# Minibinder mutants against a bacterial PTS EIIA type-2 domain-containing protein

Target sequence: MNLFSLLDKVTVLPNFVVGSKKELINALVDSLEEKMESAEQLEEVRKAVFERESIMSTGVGKGLAIPHAKTPAVNENLAAFALLKEPLNFDSIDKEPVRLVFLLVGPETNNSQHIKLLSRISRLMNSGSFREKILDCSSTEEILTAFQDEEEKYFVS

Starting binder, 63 residues: MEEEDLDELERRAERALENVLRNKRLPKERRRRLRRMARAYVRSGNEENIFFFLIILYFIANQ

Folding the sequences together gives this model.
């Protein structure tokens, strides 16, 4: 399963304005609402993501954060992405603010798919040219196309 | 799926951390943060957290 297939028009937030880490995580979780069977499931996802973030920041450096969680509230991997209009403090390892935020939520089952997806996000986003390409996008469609194009360079099956 | 996967991941994280600390000129504060993170991952006993630490080290090593 590739990253492009996990994203769609409602889970990609272009030119997003937010004043805090809390507001950002809430907005990303809210974008998954249509994927939920109930408001209770969405709230369990929200709880899981905030609990994971509280252990240690998911700001990995170079303007990227990957908030994530596993929870029994979902039965498949779900993703959302935000391109922030302004840099936001995320307590990243390199102390740099973030503009690129990729949320990943997956089922509690012990499978390697969640880990493979986190690794794939990291590999794509470590490319400086790819990060600049995303930072220059202004619409959901541009962002989705950029992810699709970049993933096709690395994956054939 | 097995205990050996977690042990292997821990060994990978330890080797990767040592390599980064030996081969990258990092500020003292960042080295301290990495060591605190490594201890937190061991305390958690959680495979996903250890793997995420590997991702952070990957970003540092490939800058």

The site on this PTS EIIA type-2 domain-containing protein included a largely hydrophobic surface (Val60, Ile66, Ile115, Leu118, Met125), the polar Arg52 and His68, and loops carrying Met56 and Asp91 to Lys95. The binder met it with helices 2 and 3. All structures and binding effects here are model predictions, not experimental findings.

Every mutation was in the binder, and each mutant was built on and compared with the current lead, the best design up to that point.

## The Asp91 loop and the face of helix 3

The first mutant was Arg33→Tyr/Tyr58→Asp. Arg33, in helix 2, had formed a salt bridge with target Asp91, hydrogen-bonded to the Asp91 and Ser92 backbone and rested on Ile93; Tyr58, in helix 3, lay against target Asn126. The variant's predicted affinity stayed about level with the current lead, which was retained. Tyr33 kept only the Ile93 contact and Asp58 scarcely reached Asn126, but a new hydrogen bond from binder Gln63 to Asn126 may have compensated.

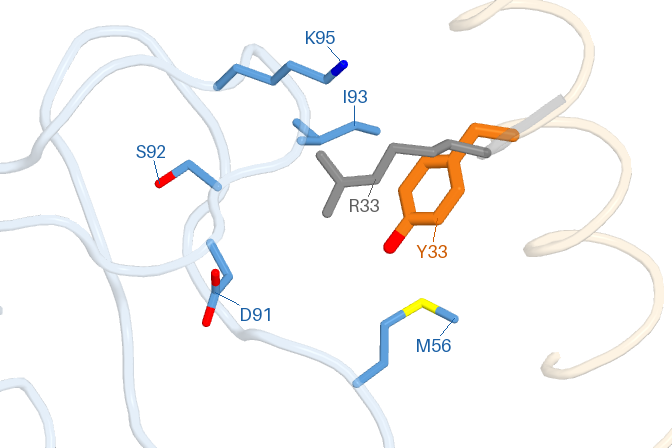
Arg33→Tyr, with the old side chain in gray, the new in orange, and target Met56, Asp91, Ser92, Ile93 and Lys95 in blue. Here and below, any dashes link polar atoms that lie close in one sampled model; only those that persist from model to model count as bonds in the text.

Glu48→Tyr/Ile55→Ser altered helix 3. Glu48 had touched target His68, Lys70 and Leu118 and hydrogen-bonded to His114, while Ile55 sat against target Leu118 and Ser122. The pair greatly weakened predicted binding. No reliable complex emerged; crowding at 48 or lost hydrophobic contact at 55 could have been responsible.

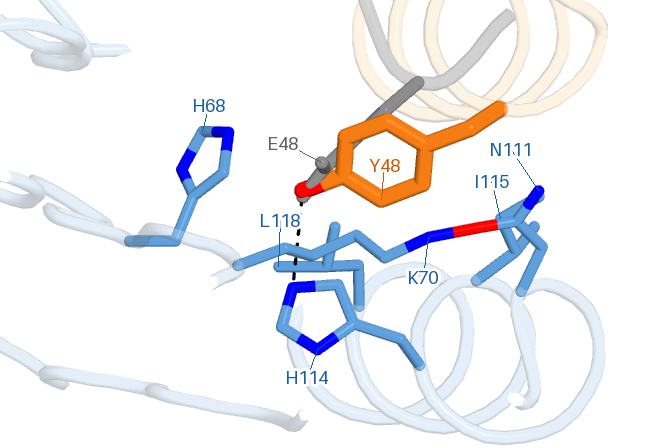
Glu48→Tyr beside target His68, Lys70, His114 and Leu118.

Asn49→Asp/Phe51→His/Phe52→Ser also lay in helix 3. Asn49 had hydrogen-bonded to target Arg52, Phe51 touched target Ile115 and Ser119, and Phe52 nestled among target Thr58, Val60, Ile66 and His68. When these mutations went in, computed affinity fell sharply. The binder could not be placed with confidence. Losing the well-surrounded Phe52 ring was a plausible cause, though never tested alone.

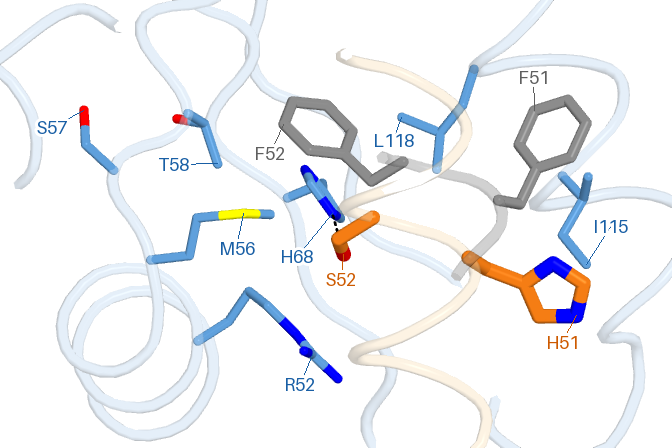
Phe52→Ser and Phe51→His near target Thr58, His68, Ile115 and Leu118.

Phe51→Lys/Ile55→Thr/Asn62→Ser replaced two residues facing the target helix from Ile115 to Ser122, plus Asn62, which grazed target Lys62 and Asn126. The change seemed to hurt predicted binding badly. No dependable binding mode was found, perhaps because a charge and a hydroxyl were poor partners for target Ile115 and Leu118.

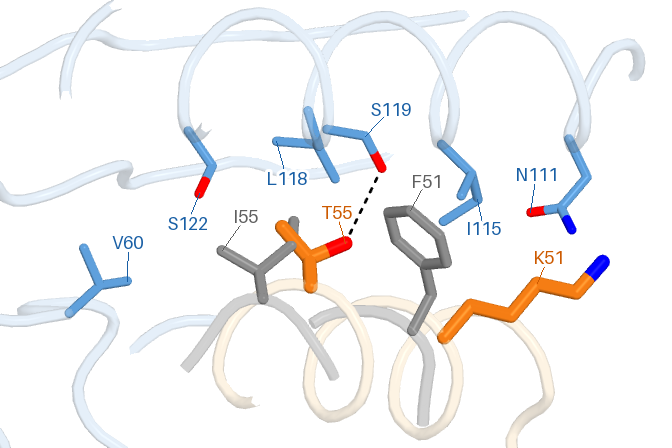
Ile55→Thr and Phe51→Lys facing target Ile115, Leu118, Ser119 and Ser122.

Arg33→Phe/Leu34→Lys/Tyr58→Trp changed two residues resting on target Ile93 and one on target Asn126. The bottom line was far poorer modelled binding, with no trustworthy placement. Since an aromatic residue at 33 had been tolerated earlier, suspicion fell on lysine beside the hydrophobic Ile93 or on tryptophan's bulk.

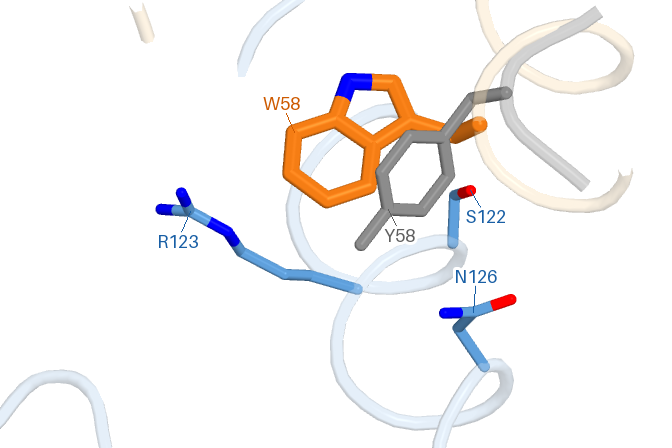
Tyr58→Trp near target Ser122, Arg123 and Asn126.

## Around target His68, Arg52 and Met56

In Glu29→Phe/Glu48→Trp, the helix 2 glutamate had only brushed target Lys95, whereas Glu48 held the hydrogen bond to target His114. With both swapped in, the design ended up a much weaker predicted binder. Its position was unresolved, but this second setback with a large ring at 48 suggested limited room there.

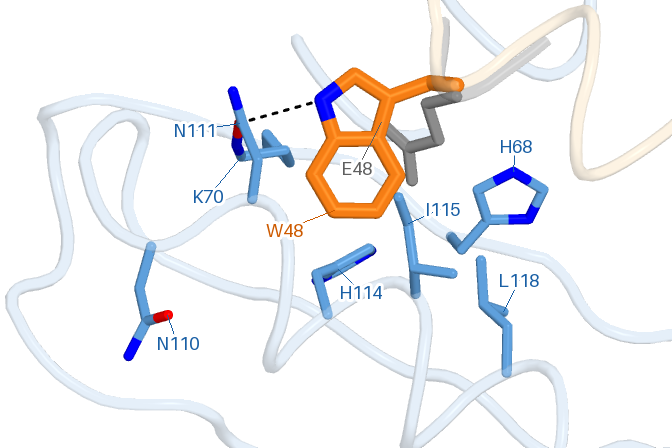
Glu48→Trp among target His68, Lys70, His114 and Ile115.

Asn49→Glu lengthened the side chain that hydrogen-bonded to target Arg52 and gave it a negative charge. The variant's predicted affinity rose, and it became the current lead. Glu49 lay against Arg52, formed a salt bridge with it and hydrogen-bonded to target His68. Its charge and extra reach probably let it engage both partners.

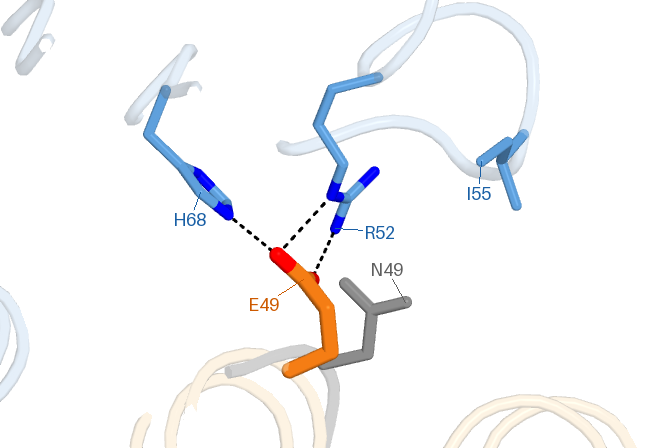
Asn49→Glu with target Arg52, Ile55 and His68.

Met37→Glu/Phe51→Val changed a helix 2 contact with target Met56 and the ring on target Ile115 and Ser119. The pair strengthened predicted binding and was carried forward. Glu37 still touched Met56, and Val51 kept only Ile115. Binder Ile56 gained contact with target Ile93 as binder Arg30 lost it. These shifts did not clearly explain the gain, although a small hydrophobic residue apparently sufficed at 51.

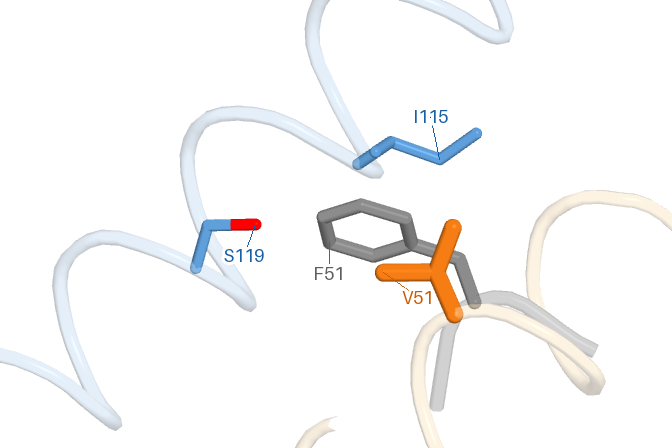
Phe51→Val beside target Ile115 and Ser119.

## The ends of helix 3 and outlying positions

Glu47→Tyr/Glu49→Ala/Phe59→Tyr spanned helix 3. Glu47 had leaned on target Ile115, Glu49 linked target Arg52 and His68, and Phe59 sat among target Val60, Lys62, Leu64, Ser122, Met125 and Asn126. With these mutations in place, computed affinity dropped steeply. No convincing complex was obtained. Removing the salt bridge and adding a hydroxyl to a largely nonpolar pocket were both plausible costs.

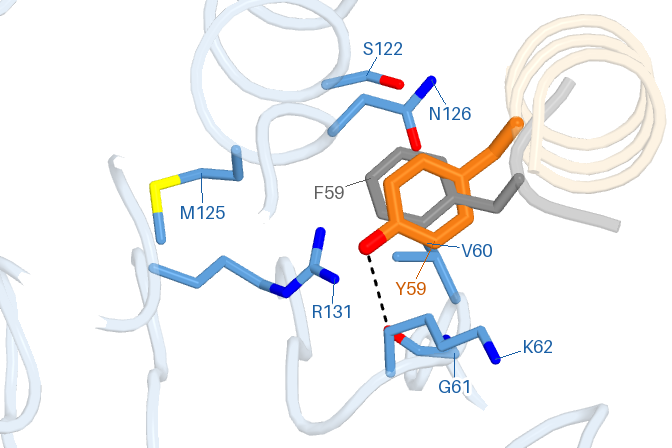
Phe59→Tyr among target Val60, Lys62, Met125 and Asn126.

Glu2→Ala affected a helix 1 residue with no lasting target contact. The change seemed to do nothing to predicted binding and was set aside. Ala2 likewise stayed clear of the target, which probably explained the result.

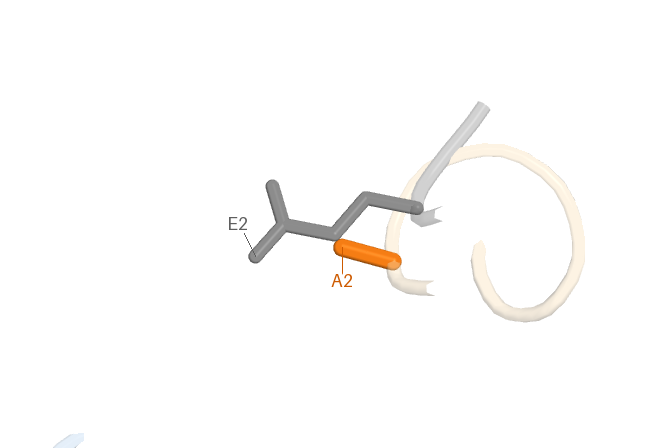
Glu2→Ala, with no target residue near enough to show.

Tyr58→Glu replaced a residue that, in the current lead, both rested on and hydrogen-bonded to target Asn126. On balance, modelled binding was essentially unaffected, and Tyr58 stayed. Glu58 only skimmed target Ser122 and Asn126, but binder Asn62 gained hydrogen bonds to Asn126 and binder Phe59 a backbone hydrogen bond to target Lys62, possibly offsetting the loss.

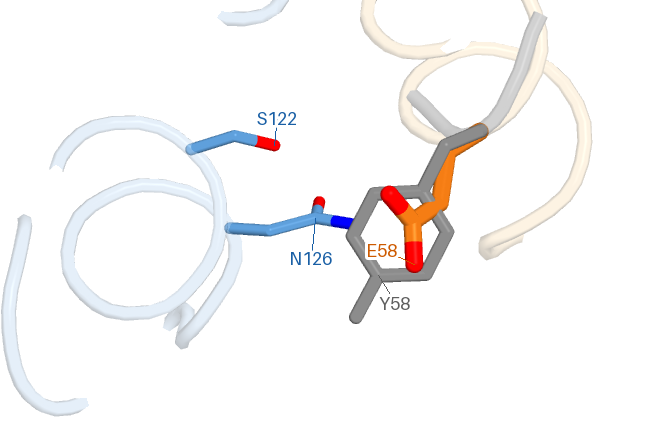
Tyr58→Glu beside target Ser122 and Asn126.

Glu2→Ala/Ala40→Ile/Glu48→Ala involved all three helices. Glu2 lay off the interface, Ala40 touched target Met56, and Glu48 contacted target Ile115 and Leu118, with a salt bridge to Lys70 and a hydrogen bond to His114. Swapping these in gave a stronger predicted binder, which became the current lead. Ile40 rested on Met56, Ala48 kept only Ile115, and binder Arg30 regained target Ile93. The polar bonds of Glu48 thus appeared dispensable. As Glu2→Ala alone had been neutral, the gain probably came from fuller hydrophobic contact at 40, a smaller residue at 48, or both.

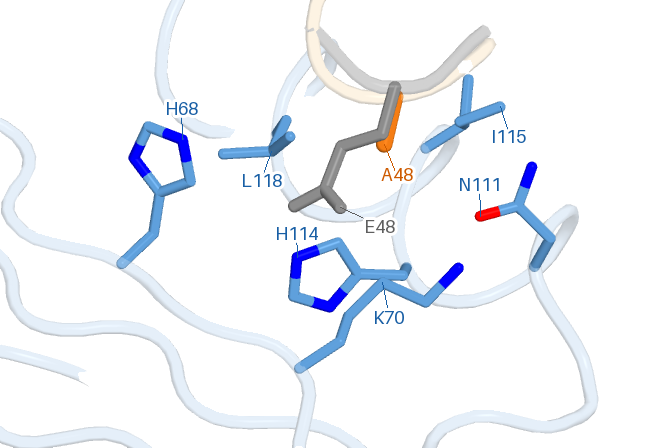
Glu48→Ala with target Lys70, His114, Ile115 and Leu118.

## Helix 2 and the loop around target Ile93

Arg33→Glu reversed the charge of the residue bonded to target Asp91 and Ser92, which also touched Ile93 and lay near the like-charged Lys95. The variant's predicted affinity sank below that of the current lead. Glu33 merely grazed Lys95, while binder Leu34 lost target Ile93 and binder Ala48 lost target Ile115. Tyrosine had shed the same polar bonds without evident cost, so repulsion from Asp91 or the lost packing seemed the likelier cause.

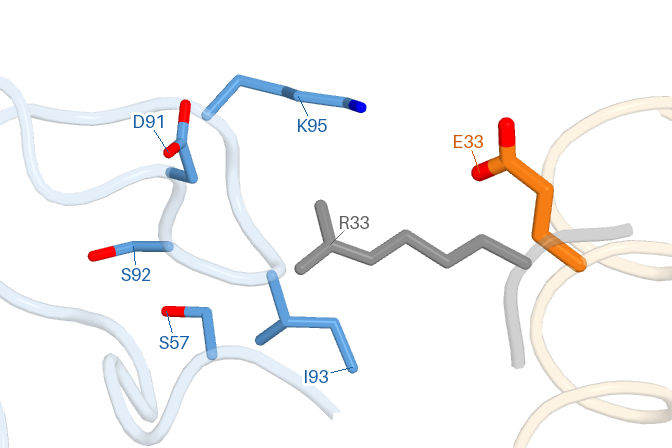
Arg33→Glu near target Asp91, Ser92, Ile93 and Lys95.

Arg30→Met replaced a residue that lay along target Ile93 and Asp94 and hydrogen-bonded to the Ile93 backbone. The mutation left predicted binding much as it was and was not adopted. Met30 kept both contacts without the hydrogen bond, suggesting that a long side chain was enough.

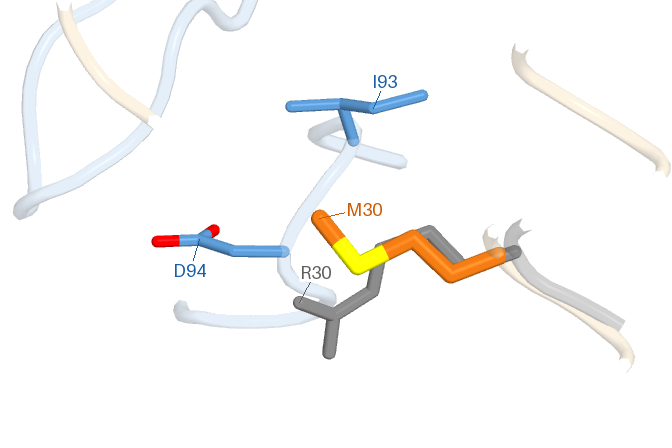
Arg30→Met against target Ile93 and Asp94.

## Along the target helix from Asn111 to Asn126

Arg33→Pro/Glu47→Asp/Ile55→Met altered the partner of target Asp91, a glutamate that touched target Ile115 and hydrogen-bonded to Asn111, and the isoleucine on target Leu118 and Ser122. The change appeared to hurt modelled binding severely, leaving no credible arrangement. Proline may have disrupted helix 2. Every mutant replacing binder Ile55 had also fared badly, though always with other mutations present.

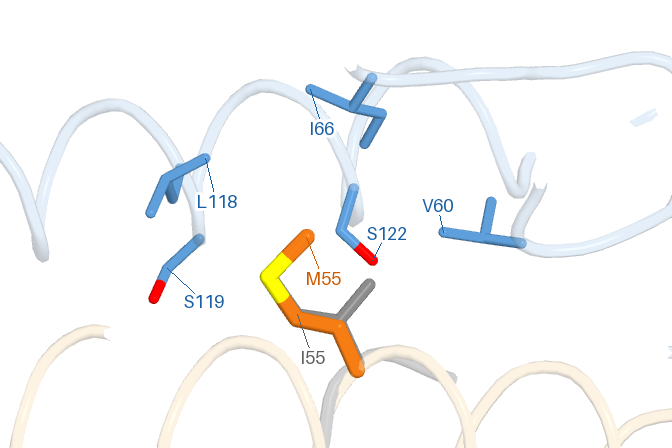
Ile55→Met near target Val60, Ile66, Leu118 and Ser122.

Glu47→Pro/Glu49→Phe/Asn62→Ser replaced the glutamates bonded to target Asn111, Arg52 and His68, and an asparagine with a backbone hydrogen bond to target Lys62. When these went in, predicted affinity fell a long way. Pro47 hardly reached target Ile115, and binder Ala48 lost it. Phe49 lay on target Arg52 and Ile55 without polar bonds. Ser62 added hydrogen bonds to target Lys62 and Asn126, and binder Tyr41 gained packing against Arg52, but these apparently could not make up for the lost glutamate bonds and Ile115 contacts.

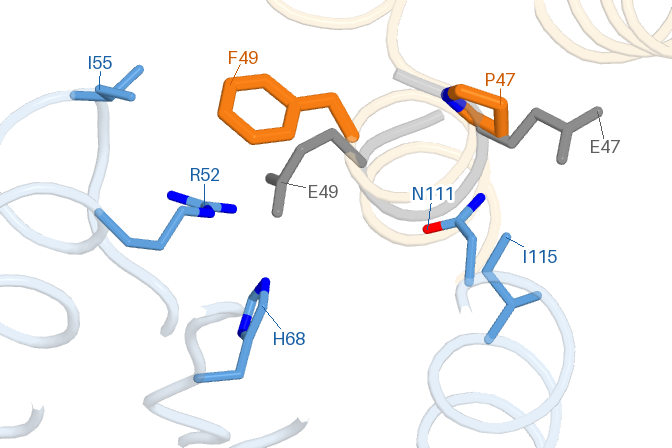
Glu49→Phe and Glu47→Pro with target Arg52, Ile55, His68, Asn111 and Ile115.

Tyr58→Arg put a positive charge where the tyrosine had bonded to target Asn126. The net result was little change in predicted binding, and the current lead stood. Arg58 only brushed target Ser122 and Asn126, while binder Asn62 gained packing and a hydrogen bond with Asn126, perhaps compensating again.

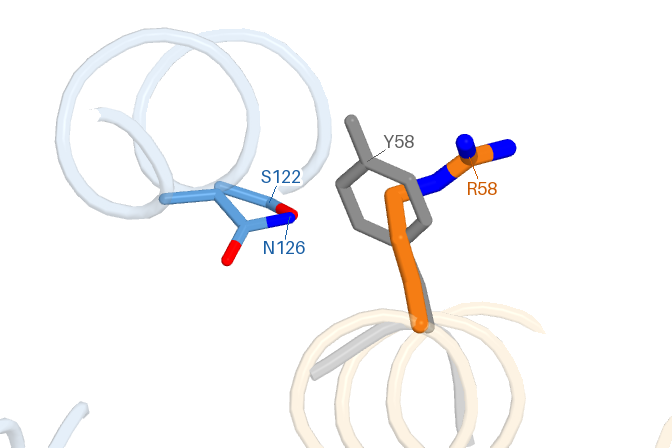
Tyr58→Arg beside target Ser122 and Asn126.

## The whole interface

The best design carried Glu2→Ala/Met37→Glu/Ala40→Ile/Glu48→Ala/Asn49→Glu/Phe51→Val. It was predicted to bind far better than the start, with a confidently modelled interface.

Final sequence: MAEEDLDELERRAERALENVLRNKRLPKERRRRLRREARIYVRSGNEAEIVFFLIILYFIANQ

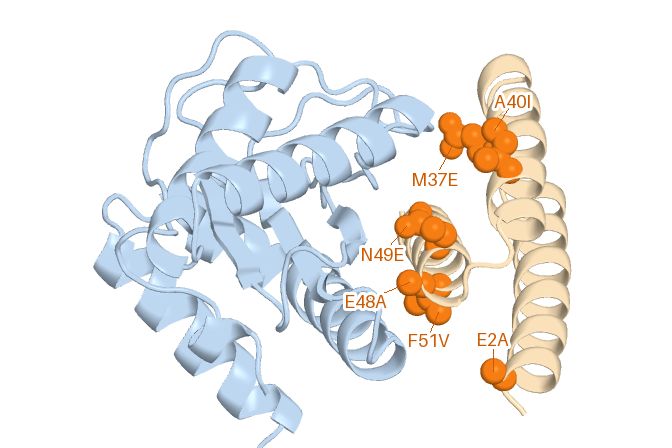
The final complex, with the target in pale blue, the binder in pale orange and the side chains changed from the start as orange spheres.

The predictions favored a hydrophobic helix 3 face: Phe52 on target Val60 and Ile66, Ile55 on target Leu118, and Phe59 by target Leu64 and Met125, although none was mutated alone. The clearest single gain was glutamate at binder position 49, engaging target Arg52 and His68. Small residues at 48 and 51 and isoleucine at 40, over target Met56, were favored within combinations. Binder Arg33 suited the target's Asp91 loop, while position 30 accepted methionine and 58 accepted either charge.

The predictions argued against glutamate at binder position 33. Less certainly, because the evidence came from combined mutations, they also disfavored large rings at 48, loss of Glu49, prolines in the contacting helices, and polar replacements at 34, 51, 52, 55 or 59.